# Designing a minibinder against Strongyloides major sperm protein

A leucine lay among arginines on an exposed strand of the target, the major sperm protein of Strongyloides, forming a hydrophobic spot on a heavily charged surface. An 83-residue minibinder was modelled against this site. Every structure and effect described here was computed, and none came from a binding measurement.

Target sequence, possibly one domain of the protein: MENFLLKLKPFDMISFPKPIPGNITSESRLLIKNNGHERVAVKIKCTNNKMFKISPVYSTADVGEARLIRLIFITEHDVPMDGKHHFSIHVVPSPESETVCEAFTSERGKNPLIIRIPIFFEKELNRNNTEDKITYLYNEL

Starting binder: MSLEELMAELFELAVRVALRVERALLRAGLRDFTASIGREGDRILIDADFADGRVIVVTIDRRGTITMRLETPEEARRRKRAR

Here is the predicted structure of the unmutated complex.
């Protein structure tokens, strides 16, 4: 039994800013810190890969290391308001001697730890909340 | 404060620095990198790993001094293997 102690910021939802007219993307960030006892490989998936992009999709994190992930909404799509979208974080133990691809094709990769984080969009730009929200997200990190 | 408490504070600073580095790189049109934050002894390292293997390394020491360097792919591989 592997014990993955991952710290996620944010941990409860990924919130995208309301798309600004003219911008081709709206972006959010996810920090994944490995507070566990062994190196891990990470793969991030989403419910719709036309609407959302992830950079990087694959990464590794040594013990105590954190990864900063860019999460991107493509604004040419209508903002989905149904609450049915999420990112899925797939995690497996990965010794330094292997690649991320090897980790996810191994026996360990058949039963990854999976953490789902729902996606929300800001409904209206609220002057009082926009600067506060950005500051809040960074202060949580 | 203990060394471990100090390193936790420096890690929080490193997250903020990493976000600034990322923003600066993106503004410069450099989009093919990934960012990570790690500890090396009593220092915090922020790596921006580029697709060609070069790495921009930002180091924060226990006194809060911030330095930056560019590593070649070979230098980066050597450093990461030693850890």
């Amino acid at each position: 039994m592997e014990n993955f102690l991952l710290k996620l910021k944010p941990f409860d939802m990924i919130s995208f800013p309301k798309p600004i007219p003219g911008n081709i993307t709206s972006e959010s960030r996810l920090l994944i810190k490995n507070n566990g006892h062994e190196r891990v490989a990470v793969k991030i998936k989403c419910t719709n890969n036309k609407m959302f992009k992830i950079s990087p999709v694959y990464s590794t994190a040594d013990v105590g290391e954190a990864r900063l992930i860019r999460l991107i909404f493509i604004t040419e799509h209508d903002v989905p308001m149904d609450g049915k979208h999420h990112f899925s974080i797939h995690v497996v133990p990965s010794p330094e001697s292997e690649t991320v691809c090897e980790a996810f094709t191994s026996e360990r990769g058949k039963n990854p730890l999976i953490i789902r984080i729902p996606i929300f969009f800001e409904k209206e730009l609220n002057r009082n909340n926009t600067e506060d929200k950005i500051t809040y997200l960074y202060n949580e990190l | 404060m203990s060394l471990e408490e100090l390193m936790a504070e420096l890690f929080e600073l490193a997250v903020r620095v990493a976000l600034r580095v990322e923003r600066a790189l993106l503004r410069a049109g450099l989009r093919d990198f990934t960012a990570s934050i790690g500890r090396e002894g009593d220092r915090i390292l922020i790596d921006a790993d580029f697709a060609d293997g070069r790495v921009i390394v930002v180091t924060i020491d226990r006194r809060g001094t911030i330095t930056m360097r560019l590593e070649t792919p070979e230098e980066a591989r050597r450093r990461k293997r030693a850890r």

That leucine was L68. In the starting model, the binder's first strand paired with the target's strand, with backbone hydrogen bonds from binder A35 to target L68 and from binder I37 to target A66. The binder's first helix lay alongside, touching the target through F11, V15, L19, E22 and L26. Each mutant was built from the current lead, initially this starting design, and compared with it.

## The strand pairing and the arginine patch

The first mutant changed T to S at position 34, and the predicted call was enhanced binding. On the binder's first strand, T34 had packed against target P56, whereas S34 hydrogen-bonded to target R67. Serine keeps the hydroxyl but lacks threonine's methyl group, which may have freed it to turn toward the arginine. This mutant became the current lead.

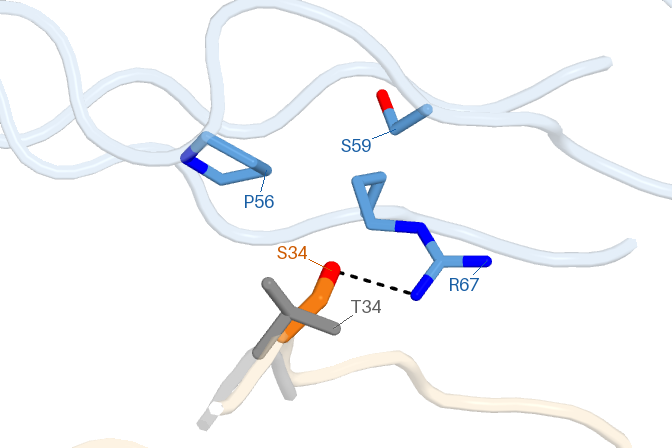
T to S at position 34 near target P56, S59 and R67, with the old side chain gray, the new one orange and target residues blue. In every panel, a dashed line is a polar contact in that particular model; the text counts only contacts that most of the models share.

The substitution of L to Q at position 26 was classed by the prediction as affinity-reducing. L26, on the first helix, had packed against target R70. Glutamine kept that contact and added a hydrogen bond to target R29, while binder E22 gained contact with target L68. Arginine has a hydrocarbon stem, and leucine probably covered it well enough to outweigh these additions. L26 stayed.

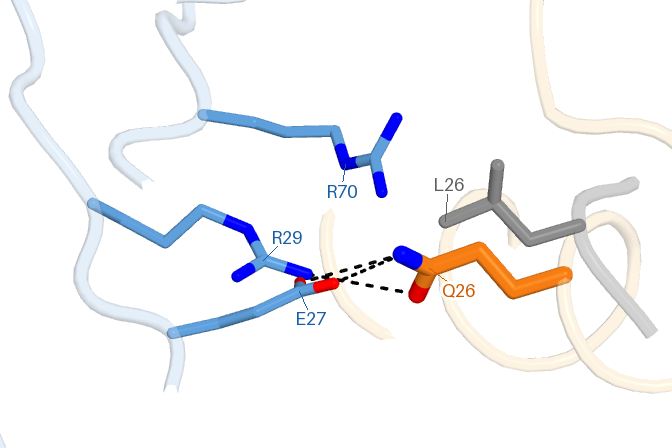
L to Q at position 26, with target E27, R29 and R70.

The binder bearing L to N at position 26 was predicted to engage the target far less tightly than the current lead. It could not be placed reliably on the target. Asparagine is polar like glutamine but shorter, so it may have lacked both the reach and the nonpolar surface to cover target R70. It was dropped.

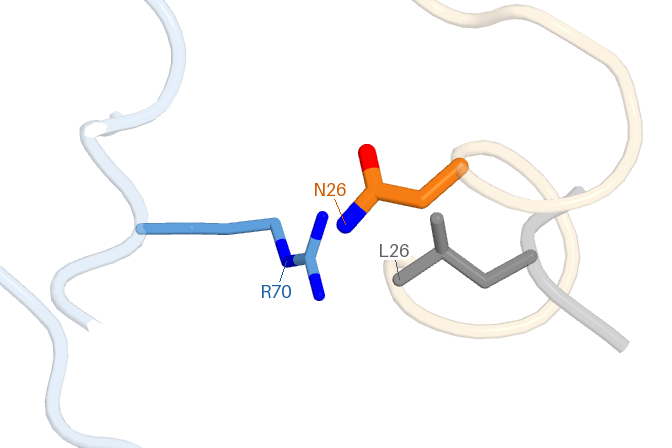
L to N at position 26, overlaid on the lead's pose beside target R70.

For L to Y at position 26 together with A to W at position 35, the computed change in binding was a large decrease. Y26 packed against target R70 and hydrogen-bonded to it. W35 touched target L68, but the backbone hydrogen bond made by A35 was gone. Binder S34 and S36 lost their hydrogen bonds to target R67 and E65, shifting to contact with P56 and a bond to R67, respectively. Binder E22 also left target R70. The bulky rings may have disturbed the strand pairing, although their effects could not be separated. Neither was kept.

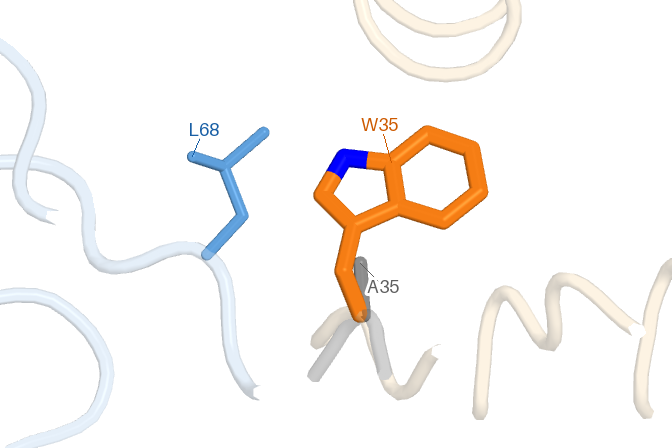
A to W at position 35, with target L68.

## The first helix and the neighbouring strand

In the calculations, R to E at position 16 combined with E to D at position 22 was predicted to weaken binding greatly. Binder R16 had rested on target Y138, and E22 had formed a salt bridge with target R29 while packing against R29 and R70. The mutant yielded no dependable arrangement. Aspartate may have been too short for the bridge, or the new acid at 16 may have been repelled by target E140. The pair was discarded.

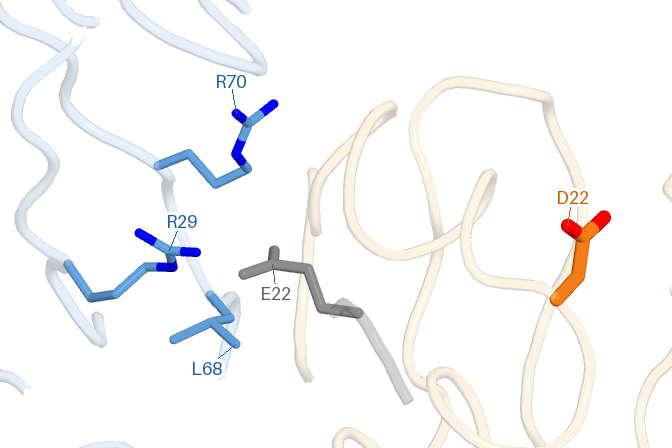
E to D at position 22, superimposed on the lead's pose with target R29, L68 and R70.

Next came R to P at position 20, with a predicted call of essentially no effect on binding. Neither residue made lasting contact with the target. Binder I37 gained contact with target L68, while binder L19 and E22 lost theirs with L68 and R70, respectively. Proline usually strains a helix, so this tolerance deserved caution, and R20 was retained.

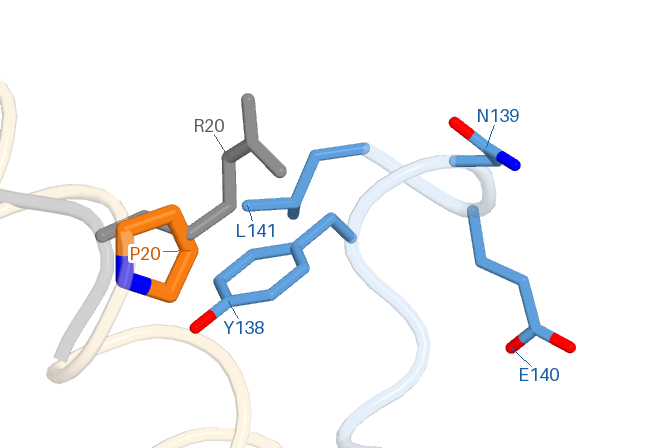
R to P at position 20, with target Y138, N139, E140 and L141.

The mutant with E to Q at position 22 fell into the predicted affinity-reducing class. Q22 still packed against target R70, but offered target R29 a neutral hydrogen bond in place of the salt bridge. Because the two side chains are nearly identical in size, the comparison suggested that negative charge mattered beside these arginines. E22 stayed.

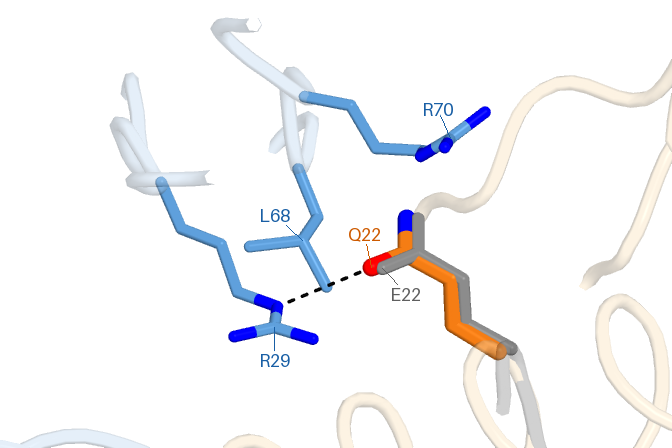
E to Q at position 22, with target R29, L68 and R70.

With I to K at position 37, the binder was expected to hold the target far less tightly than the current lead. I37 had made a backbone hydrogen bond to target A66, and the lysine mutant had no well-defined placement. Lysine can make the same backbone bond, which pointed to the side chain. It probably brought charge into a nonpolar region near target L31 and A66, and it also favors strands less than isoleucine does. The lead was unchanged.

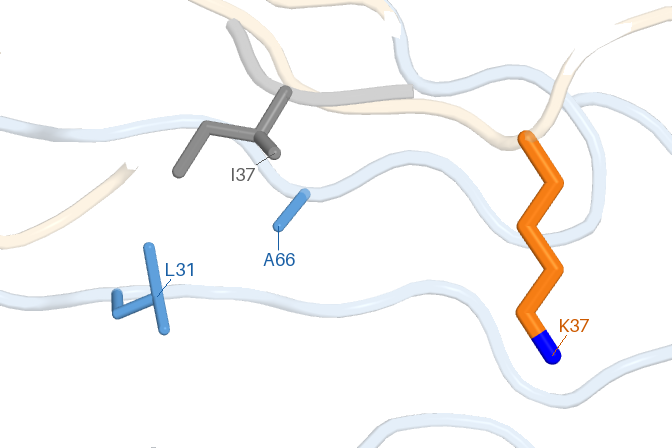
I to K at position 37, laid onto the lead's pose near target L31 and A66.

For L to Y at position 13 with A to I at position 35, the modelled change in binding was an increase. L13 had made no stable target contact, and Y13 only grazed target L141. I35 preserved the backbone hydrogen bond to target L68 and added packing against that leucine, while binder E22 shifted its packing from target R70 to L68. Isoleucine suits both a strand and a hydrophobic neighbour, making it the more plausible contributor, but neither substitution was tested alone. Both entered the current lead.

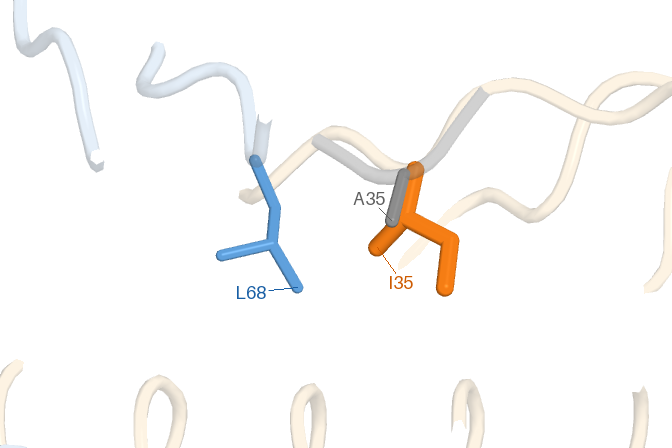
A to I at position 35, with target L68.

## The helix face and the rim of the site

Changing V to R at position 15 and R to H at position 16 was predicted to weaken binding. V15 had packed against target L31. R15 kept that contact but also pressed against target K9, bringing two positive charges together. H16 gave up the contact that R16 made with target E140 in this lead. Repulsion at 15 was a reasonable explanation, though the loss at 16 could have contributed. Neither was adopted.

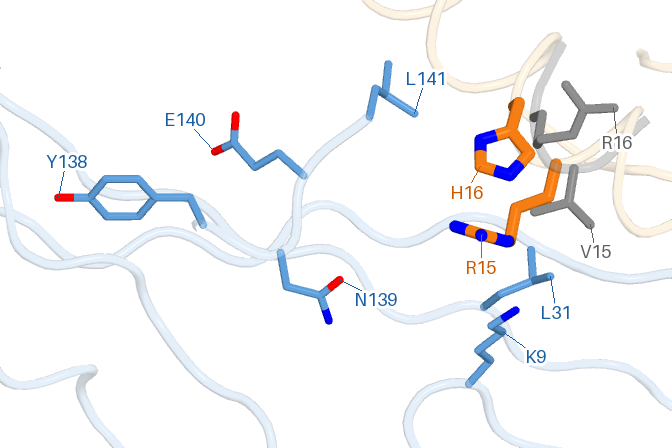
V to R at position 15 and R to H at position 16, with target K9, L31, Y138 and E140.

For E to A at position 12, the predicted call was little or no change in binding. Binder E12 had only brushed target K7 and K9, and A12 lightly touched target L141. An acid near two lysines might have looked useful, but such marginal contact apparently contributed little. The lead kept E12.

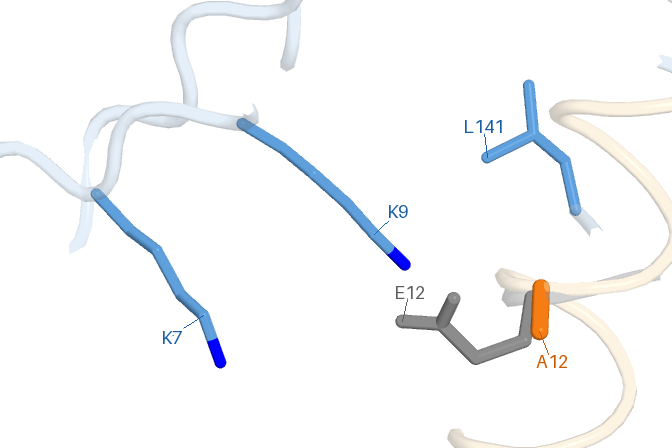
E to A at position 12, with target K7, K9 and L141.

The substitution of R to N at position 23 was classed as affinity-neutral in the prediction. Binder R23 had no persistent partner, whereas N23 hydrogen-bonded to target R29, and binder E22 regained contact with target R70. The added contacts did not explain the flat result, although exposed hydrogen bonds often do little more than replace bonds to water. R23 remained.

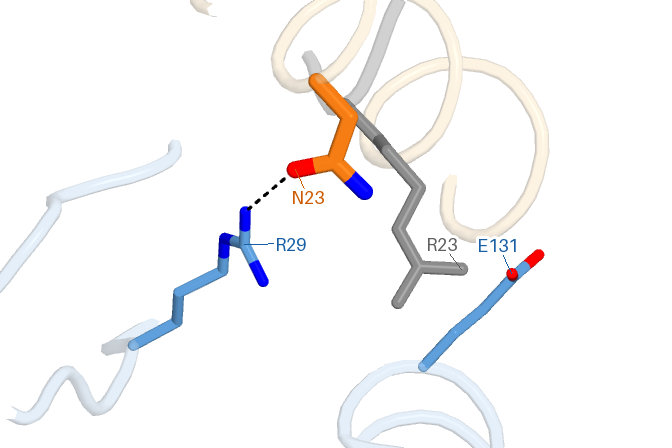
R to N at position 23, with target R29 and E131.

The binder carrying R to Y at position 31 and S to T at position 34 was predicted to engage the target less tightly than the current lead. Y31, in a binder loop, removed the positive charge that R31 had held near target R70, but found no regular partner. T34 returned to target P56 and gave up the hydrogen bond to R67, and binder S36 lost its bond to target E65. This agreed with the earlier preference for serine at 34, while leaving the tyrosine's own effect unknown. The pair was set aside.

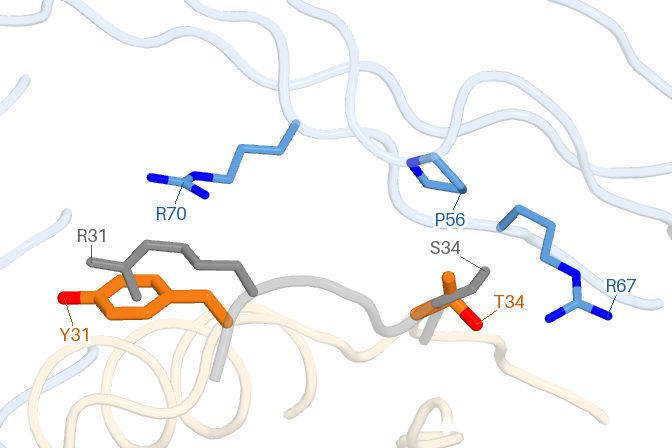
S to T at position 34 and R to Y at position 31, with target P56, R67 and R70.

For F to R at position 11 with E to K at position 12, the computed change in binding was a decrease. F11 had packed against target K33 and A66, whereas R11 lost that packing and placed its charge near K33. K12 left target K7 and K9 and just reached Y138. The binder shifted, bringing its L19 onto target I134 and its D47 near the like charge of target E65. Lost packing and added positive charge near lysines probably accounted for the result. Neither substitution was kept.

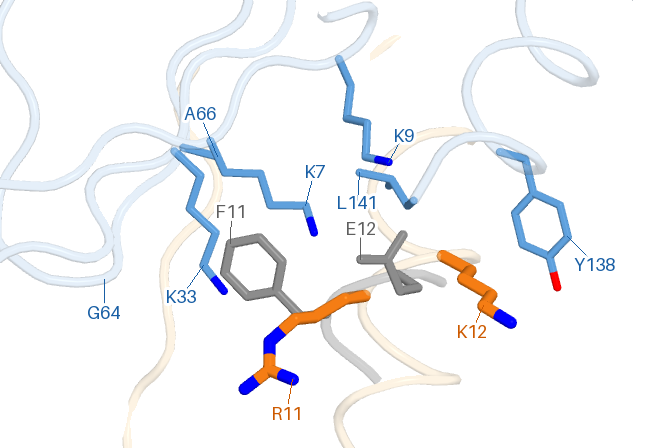
F to R at position 11 and E to K at position 12, with target K7, K9, K33, A66 and Y138.

In the calculations, E to Y at position 22 together with I to K at position 37 was predicted to weaken binding severely. No trustworthy complex emerged to preserve the contacts of binder E22 with target R29 and L68, or of binder I37 with target A66. K37 alone had already behaved this way, so little could be learned about tyrosine at 22. The lead stood.

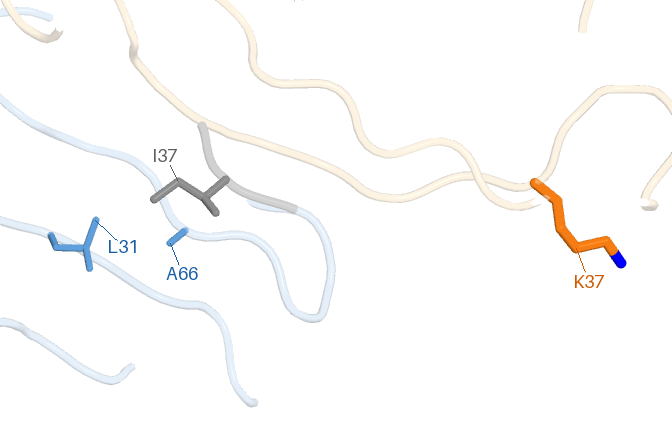
I to K at position 37, shown on the lead's pose with target L31 and A66.

Combining E to Q at position 12 with R to S at position 16 drew a predicted call of roughly unchanged binding. Q12 traded faint contacts with target K7 and K9 for packing on Y138. S16 lost the contact with target E140, and binder L19 gained one with target I134. These rim contacts were either minor or offset one another, and the mutant was not carried forward.

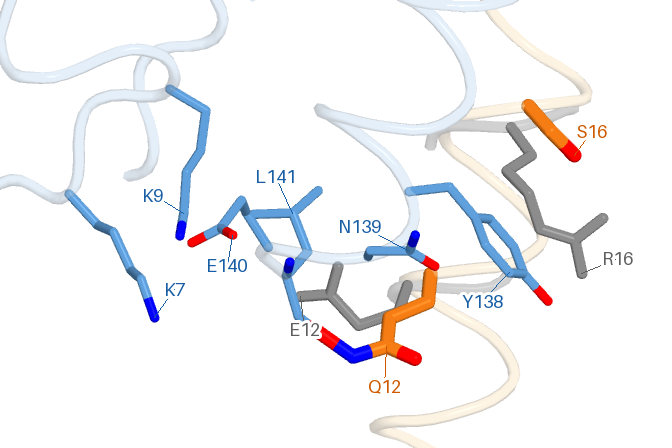
E to Q at position 12 and R to S at position 16, with target K7, K9, Y138 and E140.

## The whole interface

The best design carried L to Y at position 13, T to S at position 34 and A to I at position 35. It was predicted to bind far better than the starting design, with a confidently modelled interface.

Final binder: MSLEELMAELFEYAVRVALRVERALLRAGLRDFSISIGREGDRILIDADFADGRVIVVTIDRRGTITMRLETPEEARRRKRAR

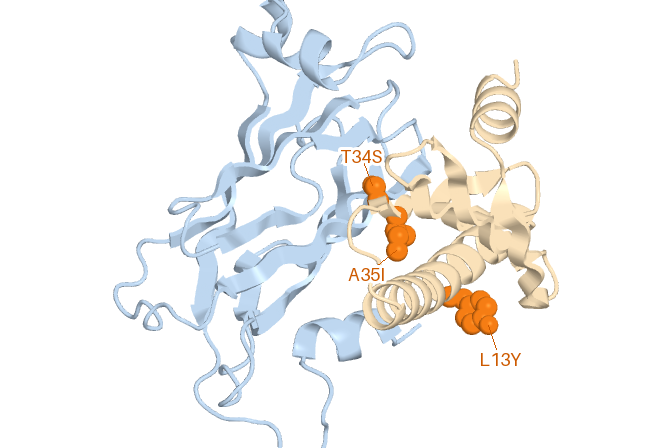
The final complex, with the target pale blue, the binder pale orange and side chains that differ from the start as orange spheres.

The predictions favored an intact strand pairing with target A66 and L68, carried by isoleucines at binder positions 37 and 35, although I35 was only tested alongside Y13. They preferred serine at 34, facing target R67. Binder S36 and D49 also met target E65 and R67, but were never varied.

On the binder's helix, the predictions favored glutamate at 22 for target R29 and leucine at 26 for target R70. Hydrophobic F11, V15 and the unvaried L19 covered target A66, L31 and L68, respectively. Positions 12, 16, 20 and 23 tolerated some changes without predicted gain.

The changes to avoid were lysine at 37, a neutral amide at 22 and polar amides at 26. On the less certain evidence of paired substitutions, the predictions also disfavored large aromatics at 26 and 35, and positive charge at 11 or 15 beside the target's lysines.